The target was thiamine kinase.

Target sequence: MTYKTDPVLRRLIAQHHPAASAAGSFLPQAGLTGLTLKVSLAGQHWLARREAPSVVPFVNRRREQRILQRLAPAGLGPRVYGYTAPWLLLEWLDGETLSAAALTARLPELVALIGQLHHQPLSGYRLHLLPLLETYWQLCRQRSVGWLRALRTLRRQGEPRPLRLAPLHMDIHAGNVVDNQHRLQLIDWEYAADGDIALELMALCLSNALTDAQCTAVVHQYARDNQLAVEALRRQMTRWRPWLRVLIASWYQLRAEQSGDMTMISYAAEAWRRVDLRD

Starting binder sequence: GKERNPFADLLIDFLEEWLAEKGEAAGPDAQRLAEALLKALRDFAEDPDASDDEIEEAMREILDEFIGDNPESDGARRLRDQMLEIFDINKEFR

Computed backbone of the complex, before any changes:
């Protein structure tokens, strides 16, 4: 869907930028995804994000809007220009996303940015992993006893009590980190929610395939910078690892079923092999 | 039909994997039990409207009758115990 064919999006832009509407010059750009568009008018740029279909777990543009608005005083996320269902209109952040190599080379800067995020006020939207994992189970048709036993194990353990509750991004990888004139910024806050800082650090390590040495360095820096005992943080991250492994595997499983893509099927199979099953 | 029953398929996949990995060690009685369960599950797999309760009840009837007829089979009892565990866990996540 292009900007020119969506009157709701056009009115939302005009409401907040009347000069663009009055100029009558709309040069929409190809979207980054089916749900995300770059809008370019009269040399100005915005990001428009469409509400996800109900079969996409967790993603909610109203929640994303409200979290970003709470982060606005600190300047940590893109500015919110407005929301009119099904569209969220955001600031376009200049710069380039990182390569994987650049992310690892600049890991100390990224860890500092994450620490800054984690000192912001809570958004009020608490992440509850077990209900989310159960949603993936309900949406998928190709289930297994191994998955079922993993869910039972996690339910019986219960979610770890947070070491420190904070607003989390929950999707930090090279494609979501923008370098703008040597300043790192986070984009794509659709998975953001309040949760345990250790959950985010474990997600960072797993999502970016950090080596043991790199993840150890993350833990030591974060603990020093944020007044935590290293061993407490390391232990808490270990408690979250099986939760994240089931979440990642469940995510690939749903994508594989929705797409039929052989690459997604292969990723799902590998992710399930990494899930640690307990007796 | 084109649609499959997810719970029936879950049980079929479990039993086929169990037969391949543990069937010989469990013995011929346990293998016959697994194959009887698979035979019944094939019809349920083609019926997306069959409830988990209907499938479980049918499986429990086969398990109870077979164990009653073969009380000395440790392999069959171990398979039954795994099936009963799966039923209990599945109820938690329905």
């Amino acid at each position: 869907m292009t900007y020119k064919t969506d009157p709701v999006l056009r009115r939302l832009i005009a409401q907040h930028h009347p000069a663009a509407s009055a100029a009558g010059s709309f040069l929409p750009q190809a979207g980054l995804t089916g749900l995300t568009l770059k809008v370019s008018l009269a040399g100005q740029h915005w990001l428009a994000r469409r509400e996800a279909p109900s079969v996409v777990p967790f993603v909610n543009r109203r929640r994303e809007q409200r979290i970003l608005q709470r982060l606005a005083p600190a300047g940590l996320g893109p500015r919110v220009y407005g929301y009119t269902a099904p569209w969220l209109l955001l600031e376009w952040l200049d710069g380039e996303t990182l390569s994987a190599a650049a992310l690892t080379a600049r890991l100390p800067e990224l860890v500092a940015l994450i620490g800054q995020l984690h000192h912001q006020p809570l958004s009020g939207y608490r992440l509850h992993l077990l209900p989310l994992l159960e949603t993936y189970w309900q949406l998928c048709r190709q289930r297994s006893v191994g998955w079922l036993r993993a869910l039972r194990t996690l339910r019986r353990q219960g979610e770890p009590r947070p070491l420190r509750l904070a607003p989390l991004h929950m999707d930090i990888h090279a494609g979501n980190v923008v370098d703008n004139q040597h300043r790192l910024q986070l984009i794509d806050w659709e998975y953001a929610a309040d949760g345990d800082i250790a959950l985010e650090l474990m997600a960072l390590c797993l999502s970016n395939a950090l080596t043991d040495a790199q993840c150890t360095a993350v833990v030591h820096q974060y603990a020093r910078d944020n007044q935590l005992a290293v061993e407490a943080l390391r232990r808490q991250m270990t408690r979250w690892r099986p939760w994240l492994r089931v979440l990642i595997a469940s995510w690939y499983q749903l994508r594989a079923e929705q797409s039929g893509d052989m690459t997604m099927i292969s990723y799902a199979a590998e992710a399930w092999r990494r899930v640690d099953l307990r007796d | 039909g084109k649609e499959r029953n997810p719970f029936a398929d879950l049980l079929i996949d479990f039993l086929e994997e169990w037969l391949a990995e543990k069937g010989e060690a469990a013995g011929p009685d346990a293998q016959r039990l697994a194959e009887a369960l698979l035979k019944a599950l094939r019809d349920f797999a083609e019926d997306p409207d069959a409830s988990d309760d209907e499938i479980e009840e049918a499986m429990r009837e086969i398990l109870d009758e077979f164990i009653g007829d073969n009380p000395e089979s440790d392999g069959a009892r171990r398979l039954r115990d795994q099936m009963l565990e799966i039923f209990d866990i599945n109820k938690e996540f329905r």

All structures and binding outcomes described here were computed, not measured.

## Variant 1: Q82M, I86L

In binder helix 4, Q82 grazed target R149 and I86 rested on target V145. Substituting both gave a predicted loss against the starting design, which remained the current lead. L86 still met V145, while M82 found no lasting partner, so the contacts offered little explanation.

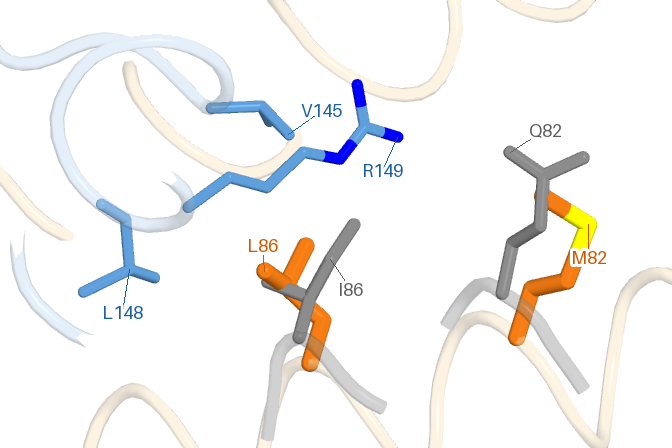
I86L and Q82M near target V145, L148 and R149, with old side chains gray, new ones orange and target residues blue. Dashes in these pictures mark polar contacts in a single prediction; the text counts only contacts that most of the models share.

## Variant 2: R4Q, I86M

Binder loop residue R4 made a backbone hydrogen bond with target R141, and I86 lay against target V145. The variant came out behind in the prediction. Q4 kept the bond, but M86 only brushed target V145 and L148, and target R149 traded its salt bridge from binder E85 to E17. Methionine may have seated helix 4 less snugly.

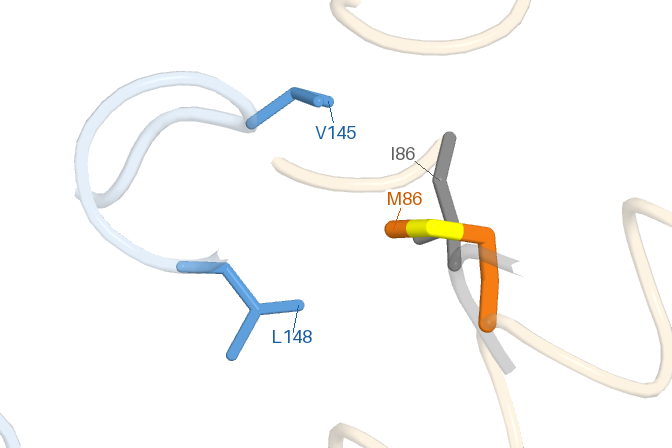
I86M beside target V145 and L148.

## Variant 3: E92W, R94H

E92, in binder helix 4, formed a salt bridge and a backbone hydrogen bond with target R155; the binder's terminal R94 skimmed target Q138. Predicted affinity was far lower. No reliable binding pose emerged, though removing an acid from beside arginine was a plausible cause.

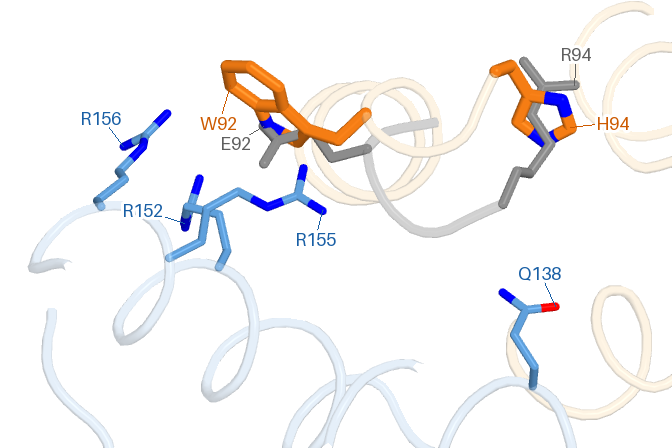
E92W and R94H laid onto the earlier pose, near target Q138, R152, R155 and R156.

## Variant 4: F14Y, L63I, Q82E

F14, in binder helix 1, leaned on target V145, L63 in helix 3 had no regular target contact, and Q82 just reached target R149. This combination came out ahead in the prediction and became the current lead. Y14 stayed on V145, and neither I63 nor E82 engaged the target steadily. Added negative charge may have suited the arginine-rich site, but no substitution could be credited alone.

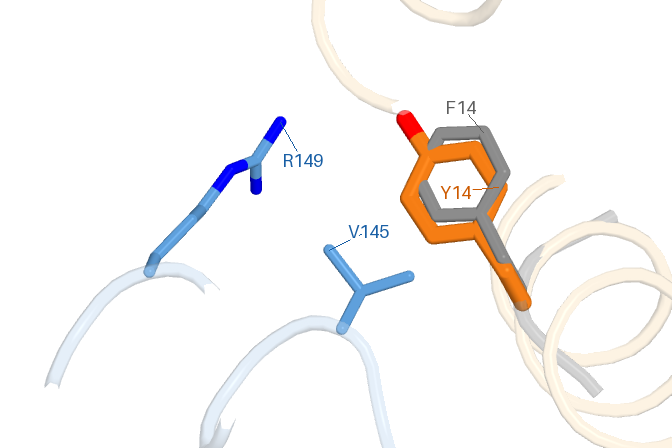
F14Y beside target V145 and R149.

## Variant 5: E85R, N90R, R94K

In binder helix 4, E85 formed salt bridges with target R149 and R152, and N90 grazed target W137 and L148. Binder R94 brushed target Q138. A large predicted loss followed. R90 packed against L148 and K94 made a backbone hydrogen bond with W137, but both bridges from position 85 vanished. Reversing that charge probably outweighed the new contacts.

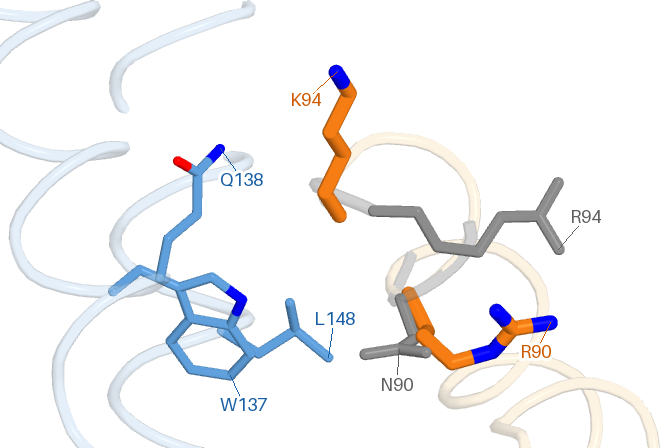
N90R and R94K with target W137, Q138 and L148.

## Variant 6: L10A, E92D, F93Y

L10, in binder helix 1, covered target W137, R143, S144 and V145. In the current lead, E92 paired with target R155 and R156, while its helix 4 neighbor F93 nestled among target E134, L148, L151, R152 and R155. The substitutions were predicted to diminish binding. Y93 added hydrogen bonds to E134 and R155, but A10 lost W137 and V145, and D92 lost the salt bridges. The shortened side chains apparently lacked reach, even though aspartate preserved the charge.

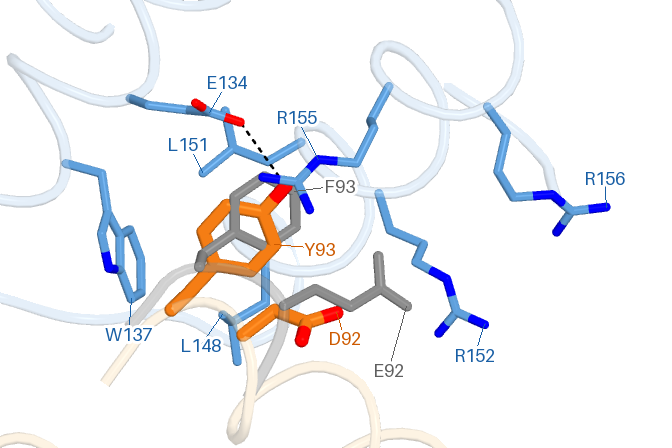
F93Y and E92D among target E134, W137, L148, L151, R152, R155 and R156.

## Variant 7: P6F, E92R

P6, in binder helix 1, sat against target R141, and E92 bridged to target R155 and R156. By the score, this variant was far inferior. The pose shifted: F6 met target R141 and Q142, while R92 paired with target E134 but lay near the like-charged R155. Binder I86 and I89 lost hydrophobic contacts, suggesting that repulsion or added bulk had displaced helix 4.

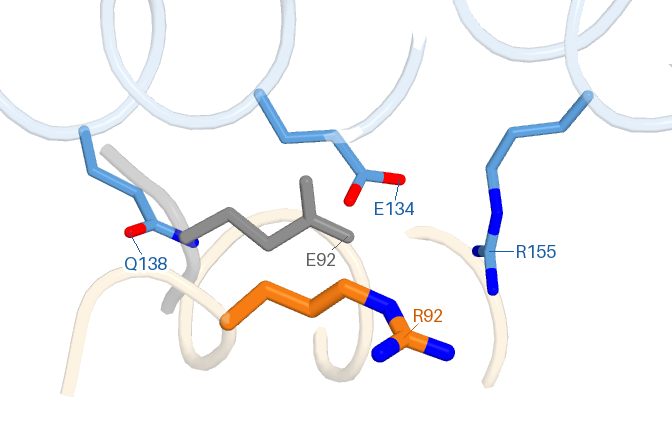
E92R near target E134, Q138 and R155, with the old binder laid onto the new pose.

## Variant 8: I86L, E92K

Binder I86 contacted target V145, and E92 held target R155 and R156. The prediction put this pair far behind. The binder could not be placed with confidence; lysine's positive charge was probably unwelcome beside those arginines.

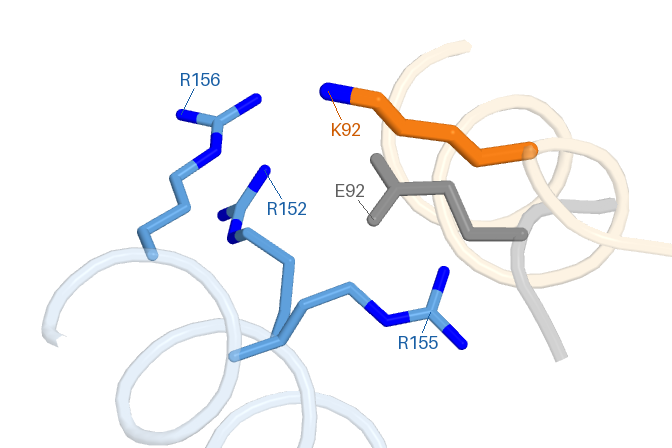
E92K laid onto the earlier pose, near target R152, R155 and R156.

## Variant 9: Y14F, I86L

Binder Y14 and I86 both touched target V145. With both replaced, predicted affinity was lower. F14 and L86 retained that contact, although binder L10 lost target W137. Either the missing hydroxyl or leucine's different branching might have altered the fit.

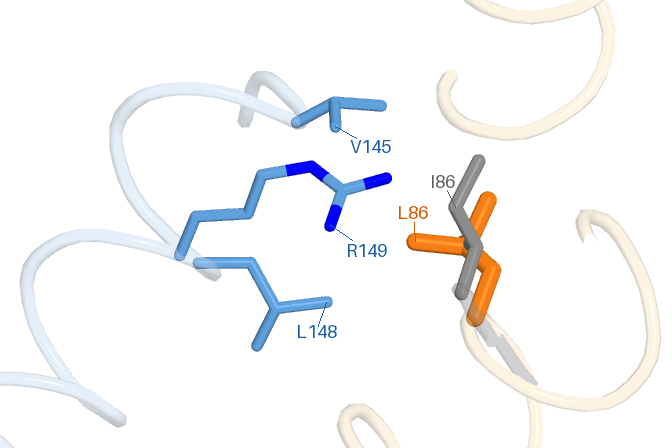
I86L beside target V145, L148 and R149.

## Variant 10: L10E, I86V, F93N

Binder L10 and I86 shared target V145, while F93 lay on the patch around target L148 and L151. The variant was predicted to diminish binding greatly. No dependable pose was found. Making two major hydrophobic residues polar likely removed much of the nonpolar burial supporting the interface.

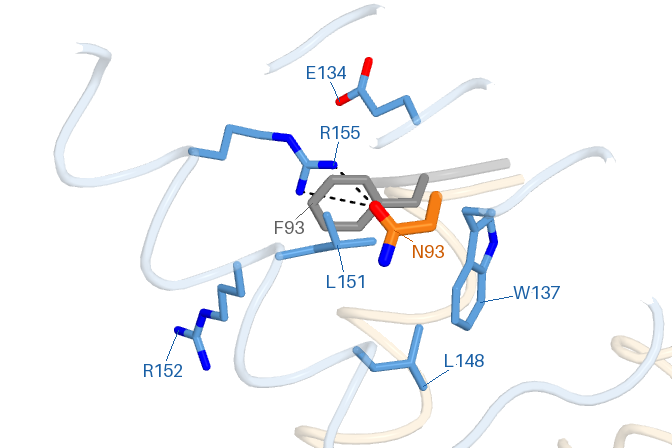
F93N with target E134, W137, L148, L151, R152 and R155.

## Variant 11: I89F, N90S

I89, in binder helix 4, pressed against target L148 and R152, and N90 lightly met target W137 and L148. The result was a large predicted loss. F89 kept the same partners and S90 still grazed L148. The contacts left the loss unexplained, though a rigid ring may have fitted poorly.

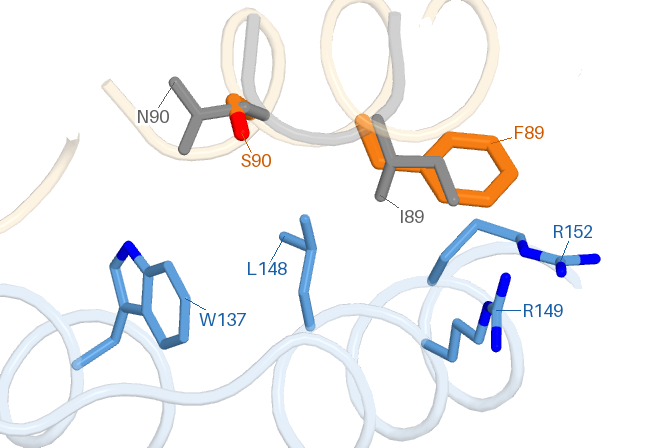
I89F and N90S near target W137, L148, R149 and R152.

## Variant 12: E3D, E85Q, N90T

Binder loop residue E3 formed a salt bridge with target R141, E85 did so with target R149 and R152, and N90 skimmed target W137 and L148. This set was inferior by the score. D3 lost steady contact, Q85 made only a hydrogen bond to R149, and T90 brushed L148. Shortening one acid and neutralizing another presumably weakened the charge pairing.

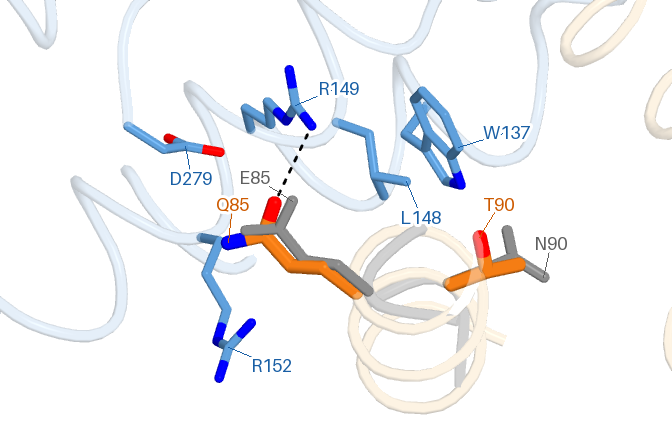
E85Q and N90T with target W137, L148, R149, R152 and D279.

## Variant 13: L10M, D47N

Binder L10 spanned target W137, R143, S144 and V145, whereas loop residue D47 had no consistent target partner. The pair brought a predicted gain, and both substitutions joined the current lead. M10 touched the same residues, and N47 remained unengaged. Flexible methionine may have followed the surface better, but its effect was not separated from that of D47N.

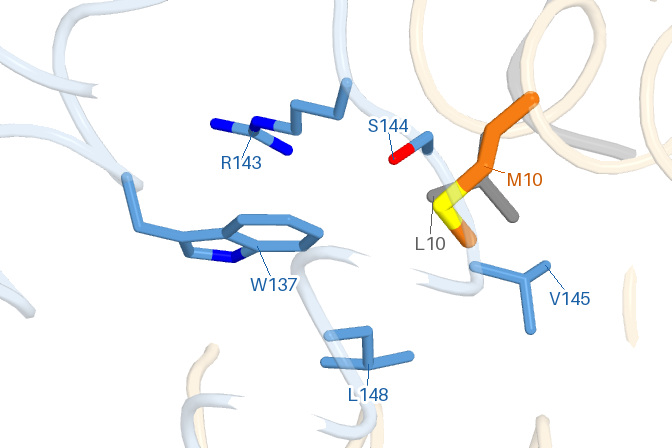
L10M against target W137, R143, S144, V145 and L148.

## Variant 14: M10L, A26M, I86L

Binder M10 covered target W137, R143, S144 and V145, A26 in helix 1 lacked stable target contact, and I86 met V145. Predicted affinity was much lower. L10 no longer packed against R143, M26 gained no partner, and L86 stayed on V145. This fitted a preference for M10 and I86 without isolating either.

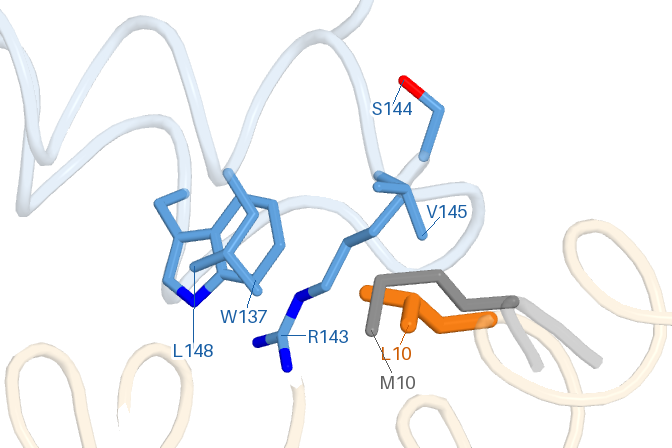
M10L against target W137, R143, S144, V145 and L148.

## Variant 15: P6W, E85Y

Binder P6 rested on target R141, and E85 paired with target R149 and R152. The aromatic replacements came out behind in the prediction. W6 lay on target W137 and R143 instead, binder R4 lost its backbone bond to R141, and Y85 offered just a hydrogen bond to R152, probably a poor exchange for the salt bridges.

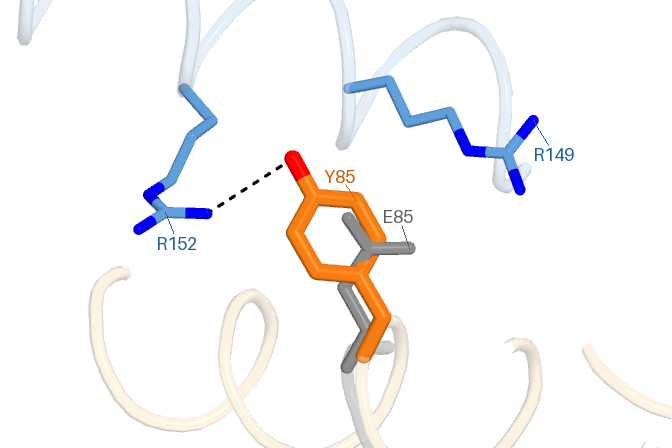
E85Y beside target R149 and R152.

## Variant 16: E3P, E92P

Binder E3 formed a salt bridge with target R141, and E92 held target R155 through both charge and backbone. The prolines produced a predicted loss. Neither kept steady target contact, and the pose moved, bringing binder Y14 onto target L148 and R152 while I86 left target V145. Proline lacks both a charge and an amide hydrogen, so it may also have distorted the end of helix 4.

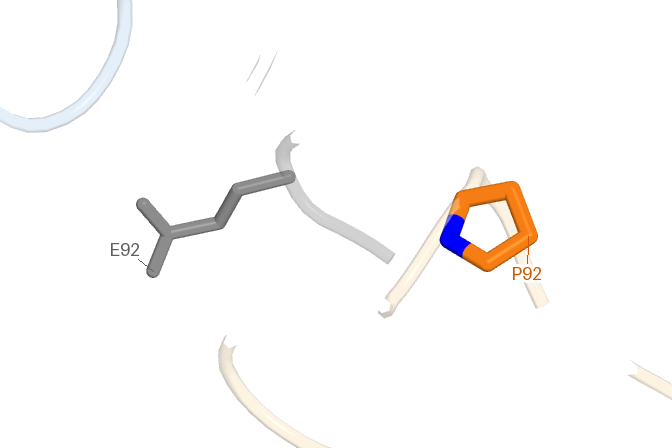
E92P, with the old binder laid onto the new pose.

## The final design

Variant 13 was the best overall, carrying F14Y, L63I, Q82E, L10M and D47N. Its predicted affinity was far higher than the starting design's, and its interface was modelled with confidence.

Final binder sequence: GKERNPFADMLIDYLEEWLAEKGEAAGPDAQRLAEALLKALRDFAENPDASDDEIEEAMREIIDEFIGDNPESDGARRLRDEMLEIFDINKEFR

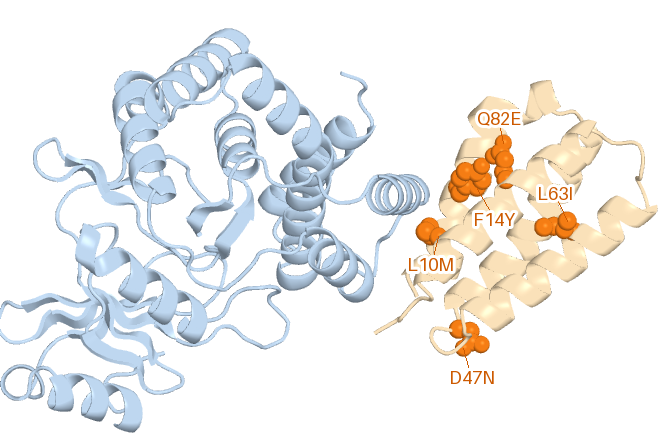
The final complex, with the target pale blue, the binder pale orange and side chains that differ from the start as orange spheres.

The predictions favored a hydrophobic center bordered by acids. On binder helix 1, methionine at 10 covered target W137 and R143 through V145, with tyrosine at 14 alongside. On helix 4, isoleucines at 86 and 89 met target V145 and L148, and an aromatic ring at 93 lay on target L148 and L151. Around them, binder glutamates at 3, 85 and 92 paired with target R141, R149, R152 and R155, while binder R4 and P6 added a backbone bond and packing at R141.

Because substitutions were always combined, the lessons for single positions remained inferences. The predictions argued against reversing, removing or shortening those acids, placing small or charged residues at 10, adding bulky rings at 6 or 89, and giving up the ring at 93. Every variant that replaced I86, even with leucine, also came out behind in the prediction.